The target was the head-tail adaptor protein from Martelella.

Target sequence: MQALDPGAFSVRLELLSPVSVSDGQGGAEISYSLVERLWARLEPVSIGFDEEANGSVVRVTHEIWMRARSDLAPGMRLRMGSRNFAINGWRDPDETGRYTVCRTEEVGL

Starting nanobody, numbered sequentially along the chain: QLQLQESGPGLVKPSETLSLTCTVSGGSISSSDYAWGWIRQPPGKGLEWIGHIDDEGLTDYNPSLENRVTISVDTSKNQFSLKLSSVTAADTAVYYCARKDYLTPSLDSSAVRGQGTLVTVSS

Computed backbone of the complex, before any changes:
Amino acid sequence: MQALDPGAFSVRLELLSPVSVSDGQGGAEISYSLVERLWARLEPVSIGFDEEANGSVVRVTHEIWMRARSDLAPGMRLRMGSRNFAINGWRDPDETGRYTVCRTEEVGL
Amino acid sequence: QLQLQESGPGLVKPSETLSLTCTVSGGSISSSDYAWGWIRQPPGKGLEWIGHIDDEGLTDYNPSLENRVTISVDTSKNQFSLKLSSVTAADTAVYYCARKDYLTPSLDSSAVRGQGTLVTVSS
């Protein structure tokens, strides 16, 4: 396990939750609402793939470290300015209850 | 030019609250380009990051101190502050306030910070 520098959380991110919004034509589309701003550390991964429980494979581009939280849910994203990161999963990296690491794929542009 | 100056009592009794203020001159604490923070150096030890706050009040704290620390900003006075509750002799240190530029990654030796103020915790 790599040592954790307590001051290394110096990137500001927005945690986003998906919402269904009517498109005005009888359908719906997904948009995102802000849950909270947070300090984080982005760690790019060289090439990473993760296998979900349903057998599908998702690309992982970043591990994003933050203080521990219990409100993560499927479909959430993290946003840094114009950059968006789909959250594929999360874990307590050292089992101390102090941190959450999200496995993410940068999406869009 | 930009200057940061720590102020507050140099002696604090055990179990009480250590309270310091950093006054920023020659620049604005309201800039979205920076965060404002506190570090300390106990006698004979290395620097320890305490925490930081941005222009909108978003804080992050060293997990070893988070239960006892509050950092706040007062934009009307161009100041930010540190409160550390329930102090013990282990909290004796030189305390520095500092600015961080999150857009420039090489800041550990070039960070703008104050001269430091010694705070001694003693009965």

Every structure and binding outcome here was predicted by computer, and none was measured.

The first candidate was A111L, in the binder's CDR3. Honestly, it looked like a step backward in predicted binding. Ala111 had made no consistent contact with the target, and the leucine version could not be placed on the target with confidence, so the contacts did not explain the drop. The starting design remained the current lead.

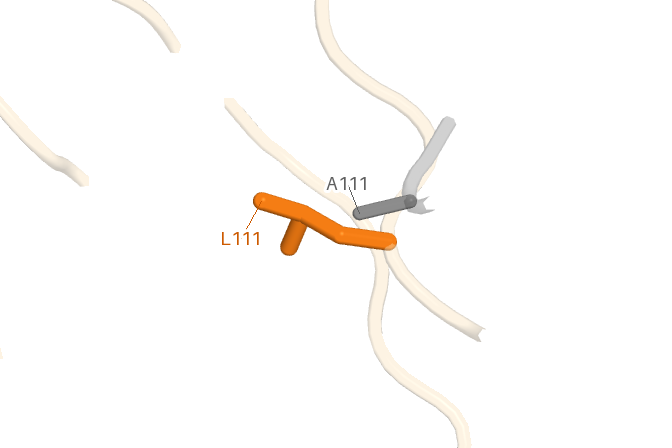
A111L overlaid on the earlier pose, with the old side chain in gray and the new one in orange; target residues, blue in other close-ups, are too distant to appear. Throughout, dashed lines are the polar contacts of just the one model drawn; the description keeps to bonds found in a majority of the models.

The predicted binding change for D55Y was a decrease. Asp55, in CDR2, had formed a salt bridge with the target's Arg12, and the mutant gave no reliable complex. Tyrosine is bulky and neutral, so losing that charge pair was the likely cost.

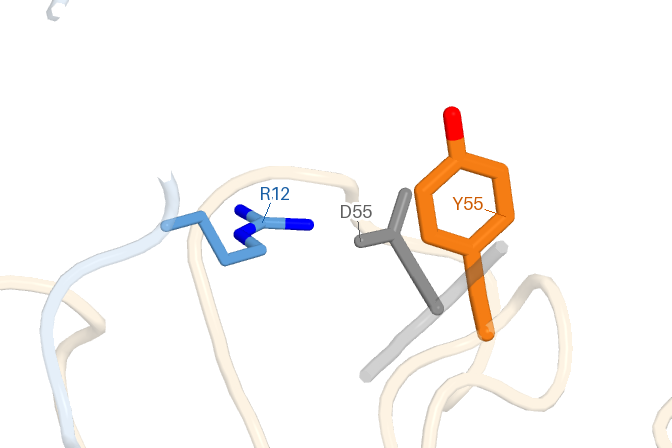
D55Y beside the target's Arg12.

For this binder, D54E/L58D/D60E/Y102N was predicted to hinder binding severely. In CDR2, Asp54 had paired with the target's Arg12 and Arg37, and Asp60 with its Arg67. Leu58 had rested against the target's Arg37, Leu38 and Trp39, while Tyr102 in CDR3 only grazed Ser10 and Trp39. No convincing binding mode survived. Putting a charge in place of a packed leucine may have hurt, as may lengthening two well-placed acids, but the four effects could not be separated.

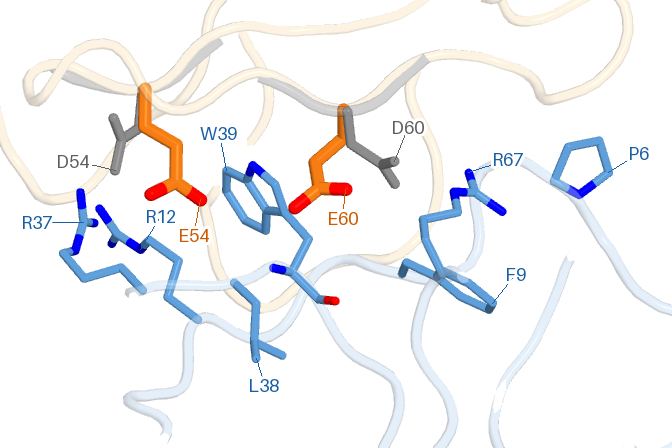
D60E and D54E overlaid on the earlier pose, among target residues including Arg12, Arg37, Trp39 and Arg67.

The modelled consequence of K100I was weakened binding. Lys100, in CDR3, had only brushed the target's Gly7 and Ser10, yet with isoleucine the binder's placement became uncertain. Such light contacts explained little, though a flexible polar side chain may suit that spot better than a branched hydrocarbon.

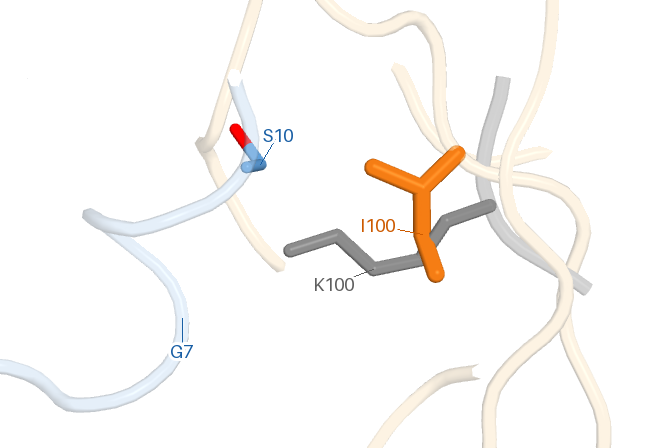
K100I near the target's Gly7 and Ser10.

As for H52I, it lowered predicted affinity for the target. His52, in CDR2, had leaned on the target's Trp39, and the mutant had no dependable bound structure. A flat ring plausibly fitted against the tryptophan better than a branched aliphatic group could.

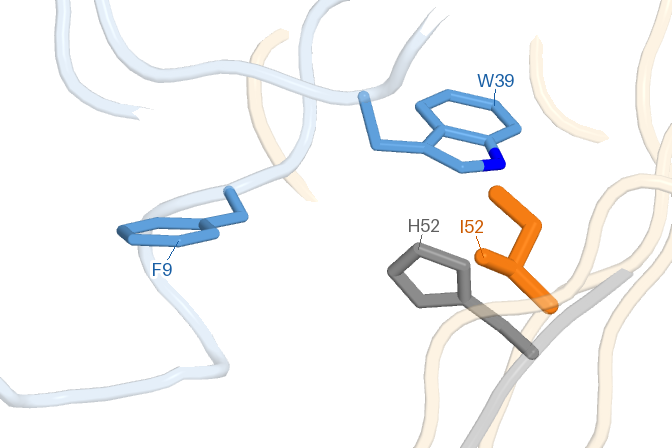
H52I with the target's Phe9 and Trp39.

Honestly, the H52W mutant looked like a step backward in the prediction. It offered the target's Trp39 a larger ring than histidine had, but produced no trustworthy complex. Taken with H52I, this suggested that neither hydrophobicity nor aromaticity was enough, and that histidine's modest size or polarity mattered.

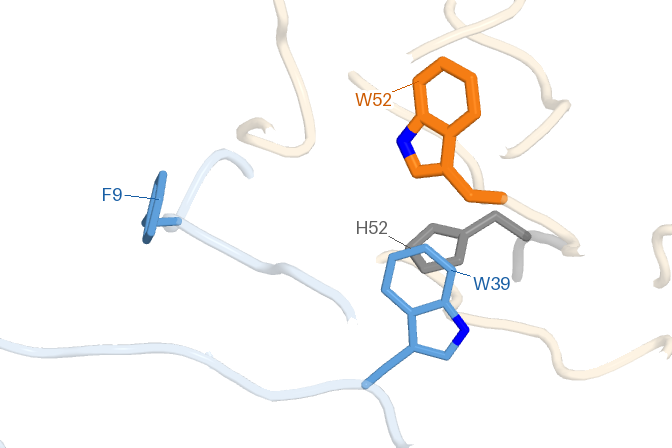
H52W with the target's Phe9 and Trp39.

The computed binding change for D54W was a large decrease. The binder's Asp54 had sat against the target's Arg12 and Trp39 while forming salt bridges to Arg12 and Arg37. The tryptophan version found no clear way to dock, probably because a large neutral ring could neither balance the two arginines nor fit easily among them.

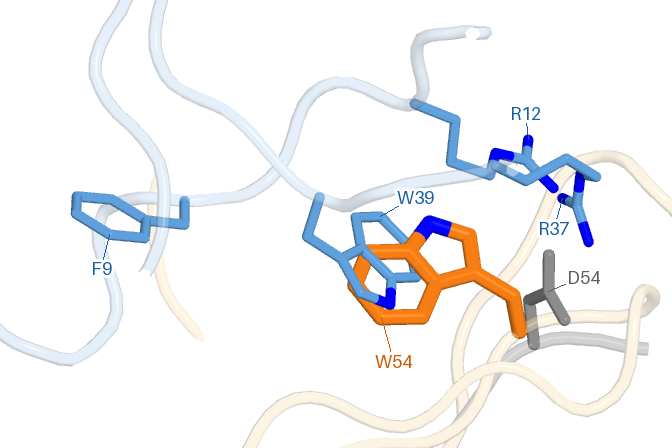
D54W overlaid on the earlier pose, with the target's Phe9, Arg12, Arg37 and Trp39.

For this binder, S32T/D55T/D60T/Y102H was predicted to hinder binding badly. Ser32, in CDR1, had made a backbone hydrogen bond to the target's Arg12, and Tyr102 had made only glancing contacts. Asp55 and Asp60 had paired with the target's Arg12 and Arg67, respectively. The candidate could not be positioned reliably. Removing two negative charges from opposite a basic surface was a plausible cause, though no edit was isolated.

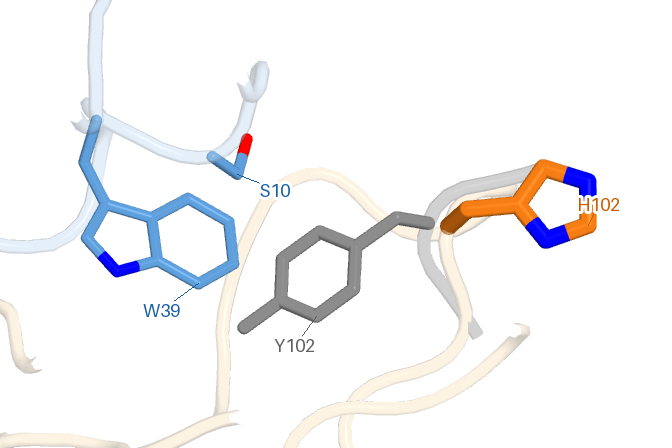
Y102H overlaid on the earlier pose, near the target's Ser10 and Trp39.

The predicted consequence of Y102V was greatly strengthened binding. Where tyrosine had skimmed the target's Ser10 and Trp39, valine nestled against Arg12 and Trp39 and formed a backbone-to-backbone hydrogen bond with Arg12. Valine is compact and favors an extended backbone, which may have let CDR3 approach closely enough to pair with the target's strand.

The whole binder shifted as well. Its Asp55 gained a salt bridge to the target's Arg37, its Leu58 reached Arg12, and its Asp60 reached Phe9. In exchange, Asp54 stopped packing against the target's Arg12, and Pro63 against its Arg67. This candidate became the current lead, carrying Val102 forward.

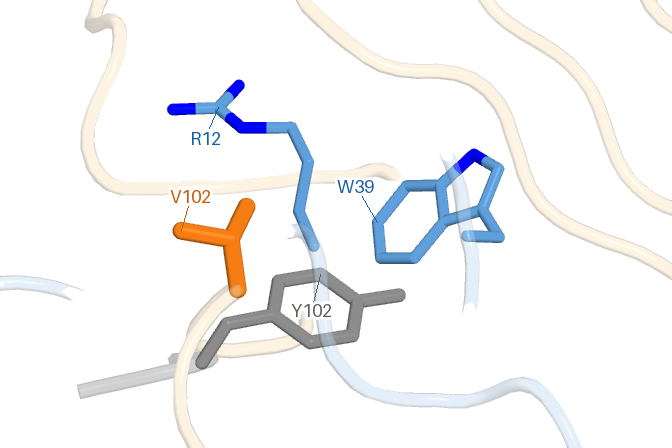
Y102V with the target's Arg12 and Trp39, the old binder overlaid on the new pose.

As for D54G/E56L/Y61F/L103V, it sharply weakened predicted affinity relative to the current lead. The binder's Asp54 had bridged the target's Arg12 and Arg37, and its Glu56 had also paired with Arg37. Tyr61 had made a backbone hydrogen bond to the target's Arg67, and Leu103 had lain against its Met80 and Gly81. No credible complex emerged. The loss of two acids was again the natural suspect, but the other edits could have contributed.

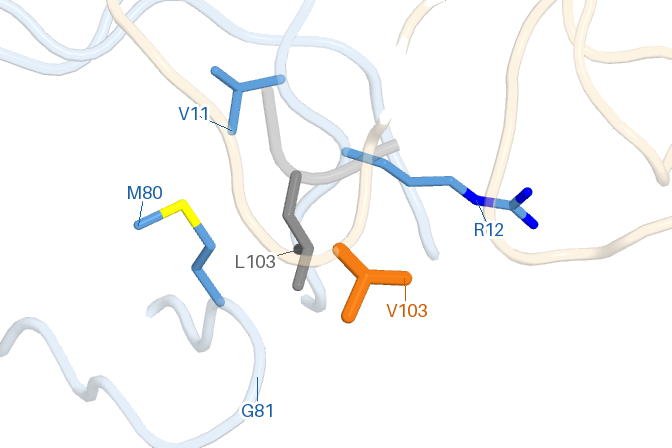
L103V with the target's Val11, Arg12, Met80 and Gly81.

Honestly, the S31D/T59A/L107P/D108G mutant looked like an improvement in predicted binding. Binder positions 31 in CDR1 and 108 in CDR3 had no lasting target contact before or after. Position 59 in CDR2 still only grazed the target's Trp39, and the new Pro107 just reached its Gly7. These contacts did not account for the gain, although proline and glycine might have helped CDR3 adopt a suitable shape. All four edits were carried into the current lead.

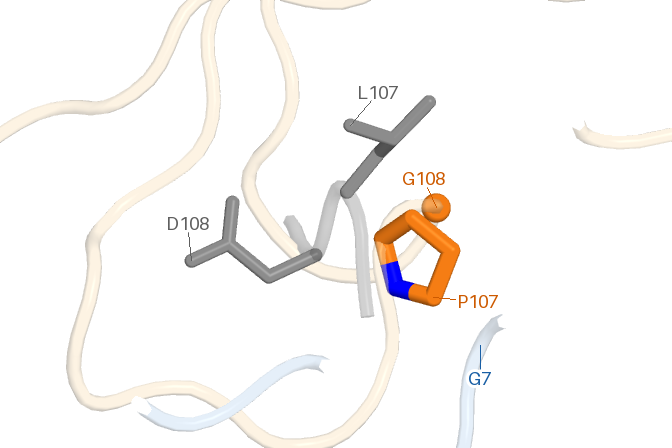
L107P and D108G near the target's Gly7.

The predicted binding change for K100R/D101N/L103Y/T104D, all in CDR3, was essentially nil. In the current lead, Lys100 lay against the target's Ser10 and hydrogen-bonded to its backbone. Arginine kept the packing but bonded to the backbone of the target's Gly7 instead. Tyr103 retained contact with the target's Met80, adding Gly81 and a hydrogen bond to Arg12, while binder positions 101 and 104 stayed peripheral.

Elsewhere, Asp54 gained packing against the target's Trp39, but the binder's His52, Asp55 and Pro105 lost interactions with Ser10, Arg37 and Val11, respectively. Gains and losses may have cancelled, and the edits were not kept.

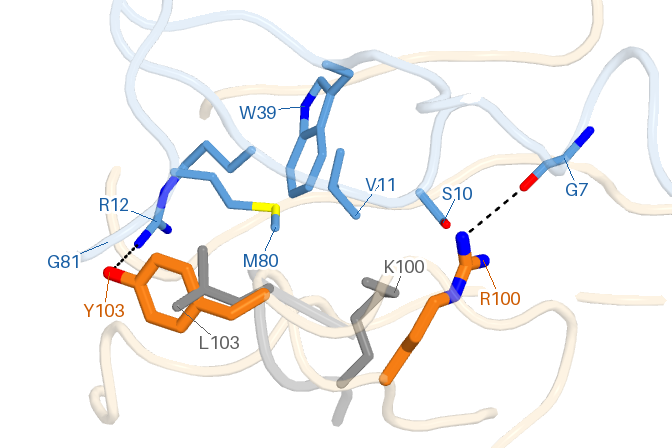
L103Y and K100R among target residues including Gly7, Ser10, Arg12, Met80 and Gly81.

For this binder, E56D/A59T/V102I/L103N was expected to hinder binding greatly. The shorter Asp56 kept the salt bridge to the target's Arg37 but no longer packed against it, and position 59 stayed marginal. Ile102 still touched the target's Arg12 and Trp39 but lost the backbone pairing with Arg12. Asn103 stayed on the target's Met80 and made new hydrogen bonds to the backbones of Ser10 and Arg12.

The binder's Asp54 picked up Trp39, but its Asp55 lost the Arg37 bridge, its Lys100 the Ser10 hydrogen bond, and its Pro105 the Val11 contact. CDR3 may have settled less favorably along the target's strand despite the new bonds, though no single edit could be blamed.

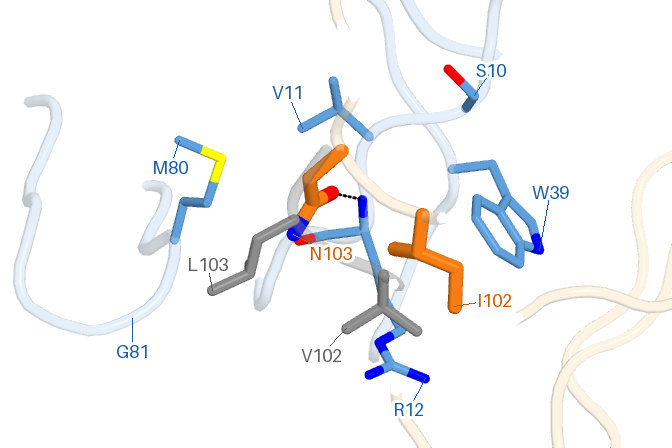
V102I and L103N among target residues including Ser10, Arg12, Trp39 and Met80.

The modelled consequence of D31S/A59T/V102A/S106D was much weaker binding. Ala102 kept valine's backbone bond and its target neighbors, Arg12 and Trp39. The reversions at binder positions 31 and 59 left their own contacts unchanged, and Asp106 lost serine's faint touch on the target's Ser10. Pro105 replaced Leu103 against the target's Met80, and Asp55 lost its bridge to the target's Arg37. Alanine may have filled valine's space too sparsely, but it was not tested alone.

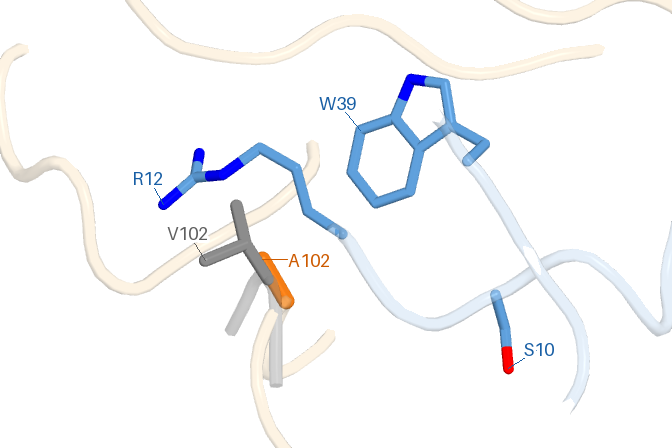
V102A with the target's Ser10, Arg12 and Trp39.

As for S32G, it weakened predicted affinity. Glycine preserved this CDR1 position's backbone hydrogen bond to the target's Arg12, but the target's Arg37 lost both its salt bridge with the binder's Asp55 and its packing against Glu56. The effect therefore seemed indirect, perhaps because a more flexible CDR1 gave the neighboring CDR2 less support.

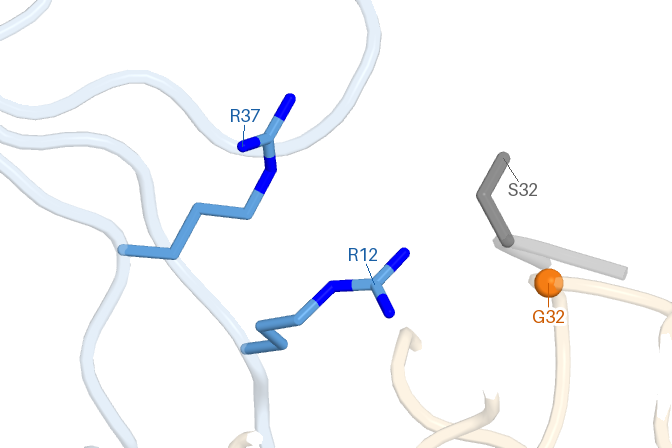
S32G with the target's Arg12 and Arg37.

Honestly, the D54Q/D55E/D60A/P105L mutant looked like a big step backward in predicted binding. Asp54 and Asp55 had each paired with the target's Arg12 and Arg37, Asp60 had engaged its Trp39 and Arg67, and Pro105 had rested on its Val11. The resulting complex was too uncertain to interpret. Neutralizing two acids and lengthening a third probably disrupted the charge network, although replacing the CDR3 proline could also have mattered.

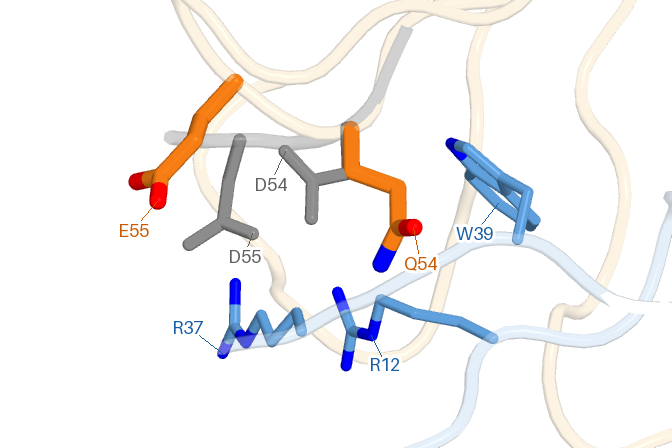
D54Q and D55E overlaid on the earlier pose, with the target's Arg12, Arg37 and Trp39.

The computed binding change for D101N alone was negligible. Aspartate and asparagine both merely brushed the target's Ser10. Unlike the CDR2 acids, this one had no salt bridge to the target, which probably made its charge dispensable. The current lead stayed as it was.

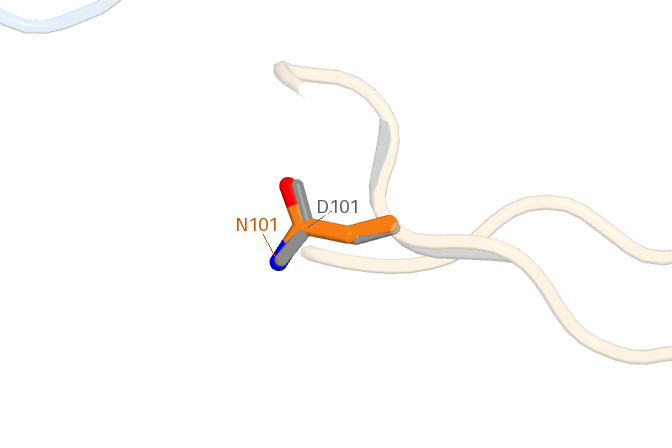
D101N, with no target residue near enough to be drawn.

For this binder, L103Y was predicted to be binding-neutral. Tyrosine kept leucine's contact with the target's Met80 and extended to Gly81. This target loop apparently accommodated either large side chain without rewarding the extra surface, and the edit was not adopted.

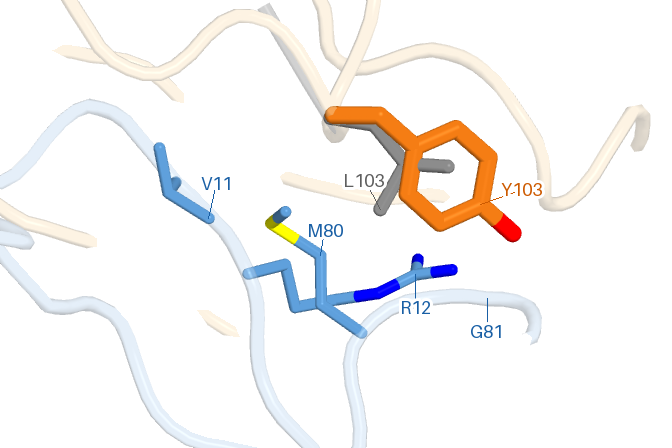
L103Y with the target's Val11, Arg12, Met80 and Gly81.

The predicted consequence of K100I, this time made in the current lead, was weakened binding. Isoleucine's side chain cannot donate the hydrogen bond that lysine had made to the backbone of the target's Ser10, and it hardly reached that residue. The binder's Asp55 also lost its bridge to Arg37, while Glu56 and Pro105 lost their packing against the target's Arg37 and Val11. With the earlier K100I result and the neutral candidate containing K100R, this pointed to a preference for a long hydrogen-bond donor.

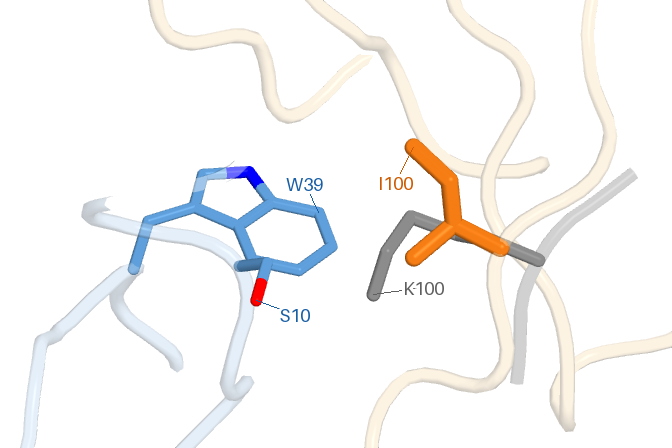
K100I with the target's Ser10 and Trp39.

The best design overall was S31D/T59A/Y102V/L107P/D108G. It was predicted to bind far better than the starting nanobody, with moderate confidence in the modelled interface.

Final sequence: QLQLQESGPGLVKPSETLSLTCTVSGGSISDSDYAWGWIRQPPGKGLEWIGHIDDEGLADYNPSLENRVTISVDTSKNQFSLKLSSVTAADTAVYYCARKDVLTPSPGSSAVRGQGTLVTVSS

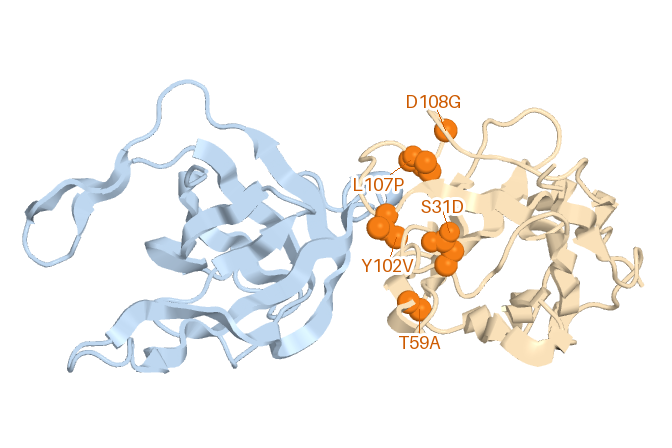
The whole final complex, with the target in pale blue, the binder in pale orange and the side chains that differ from the start as orange spheres.

Against this target, the predictions favored an acidic CDR2 facing the arginines. The binder's Asp54 and Asp55 paired with the target's Arg12 and Arg37, its Glu56 with Arg37, and its Asp60 and framework Glu66 with Arg67. The target's Trp39 was surrounded by the binder's Ala35, His52, Leu58, Asp60 and Val102, and its Pro6 was covered by framework residues Trp49, Asn62 and Pro63.

In CDR3, the clearest predicted gain came from a compact valine at 102, with its backbone bonded to the target's Arg12. The models also favored a long donor such as lysine at binder position 100, and accepted leucine or tyrosine at 103 and aspartate or asparagine at 101. They argued against stripping the CDR2 acids or swapping them for aromatics, replacing His52 with isoleucine or tryptophan, and putting glycine at 32 or isoleucine at 100. Alanine, isoleucine, asparagine and histidine at 102 also looked risky, though each was tried only alongside other edits.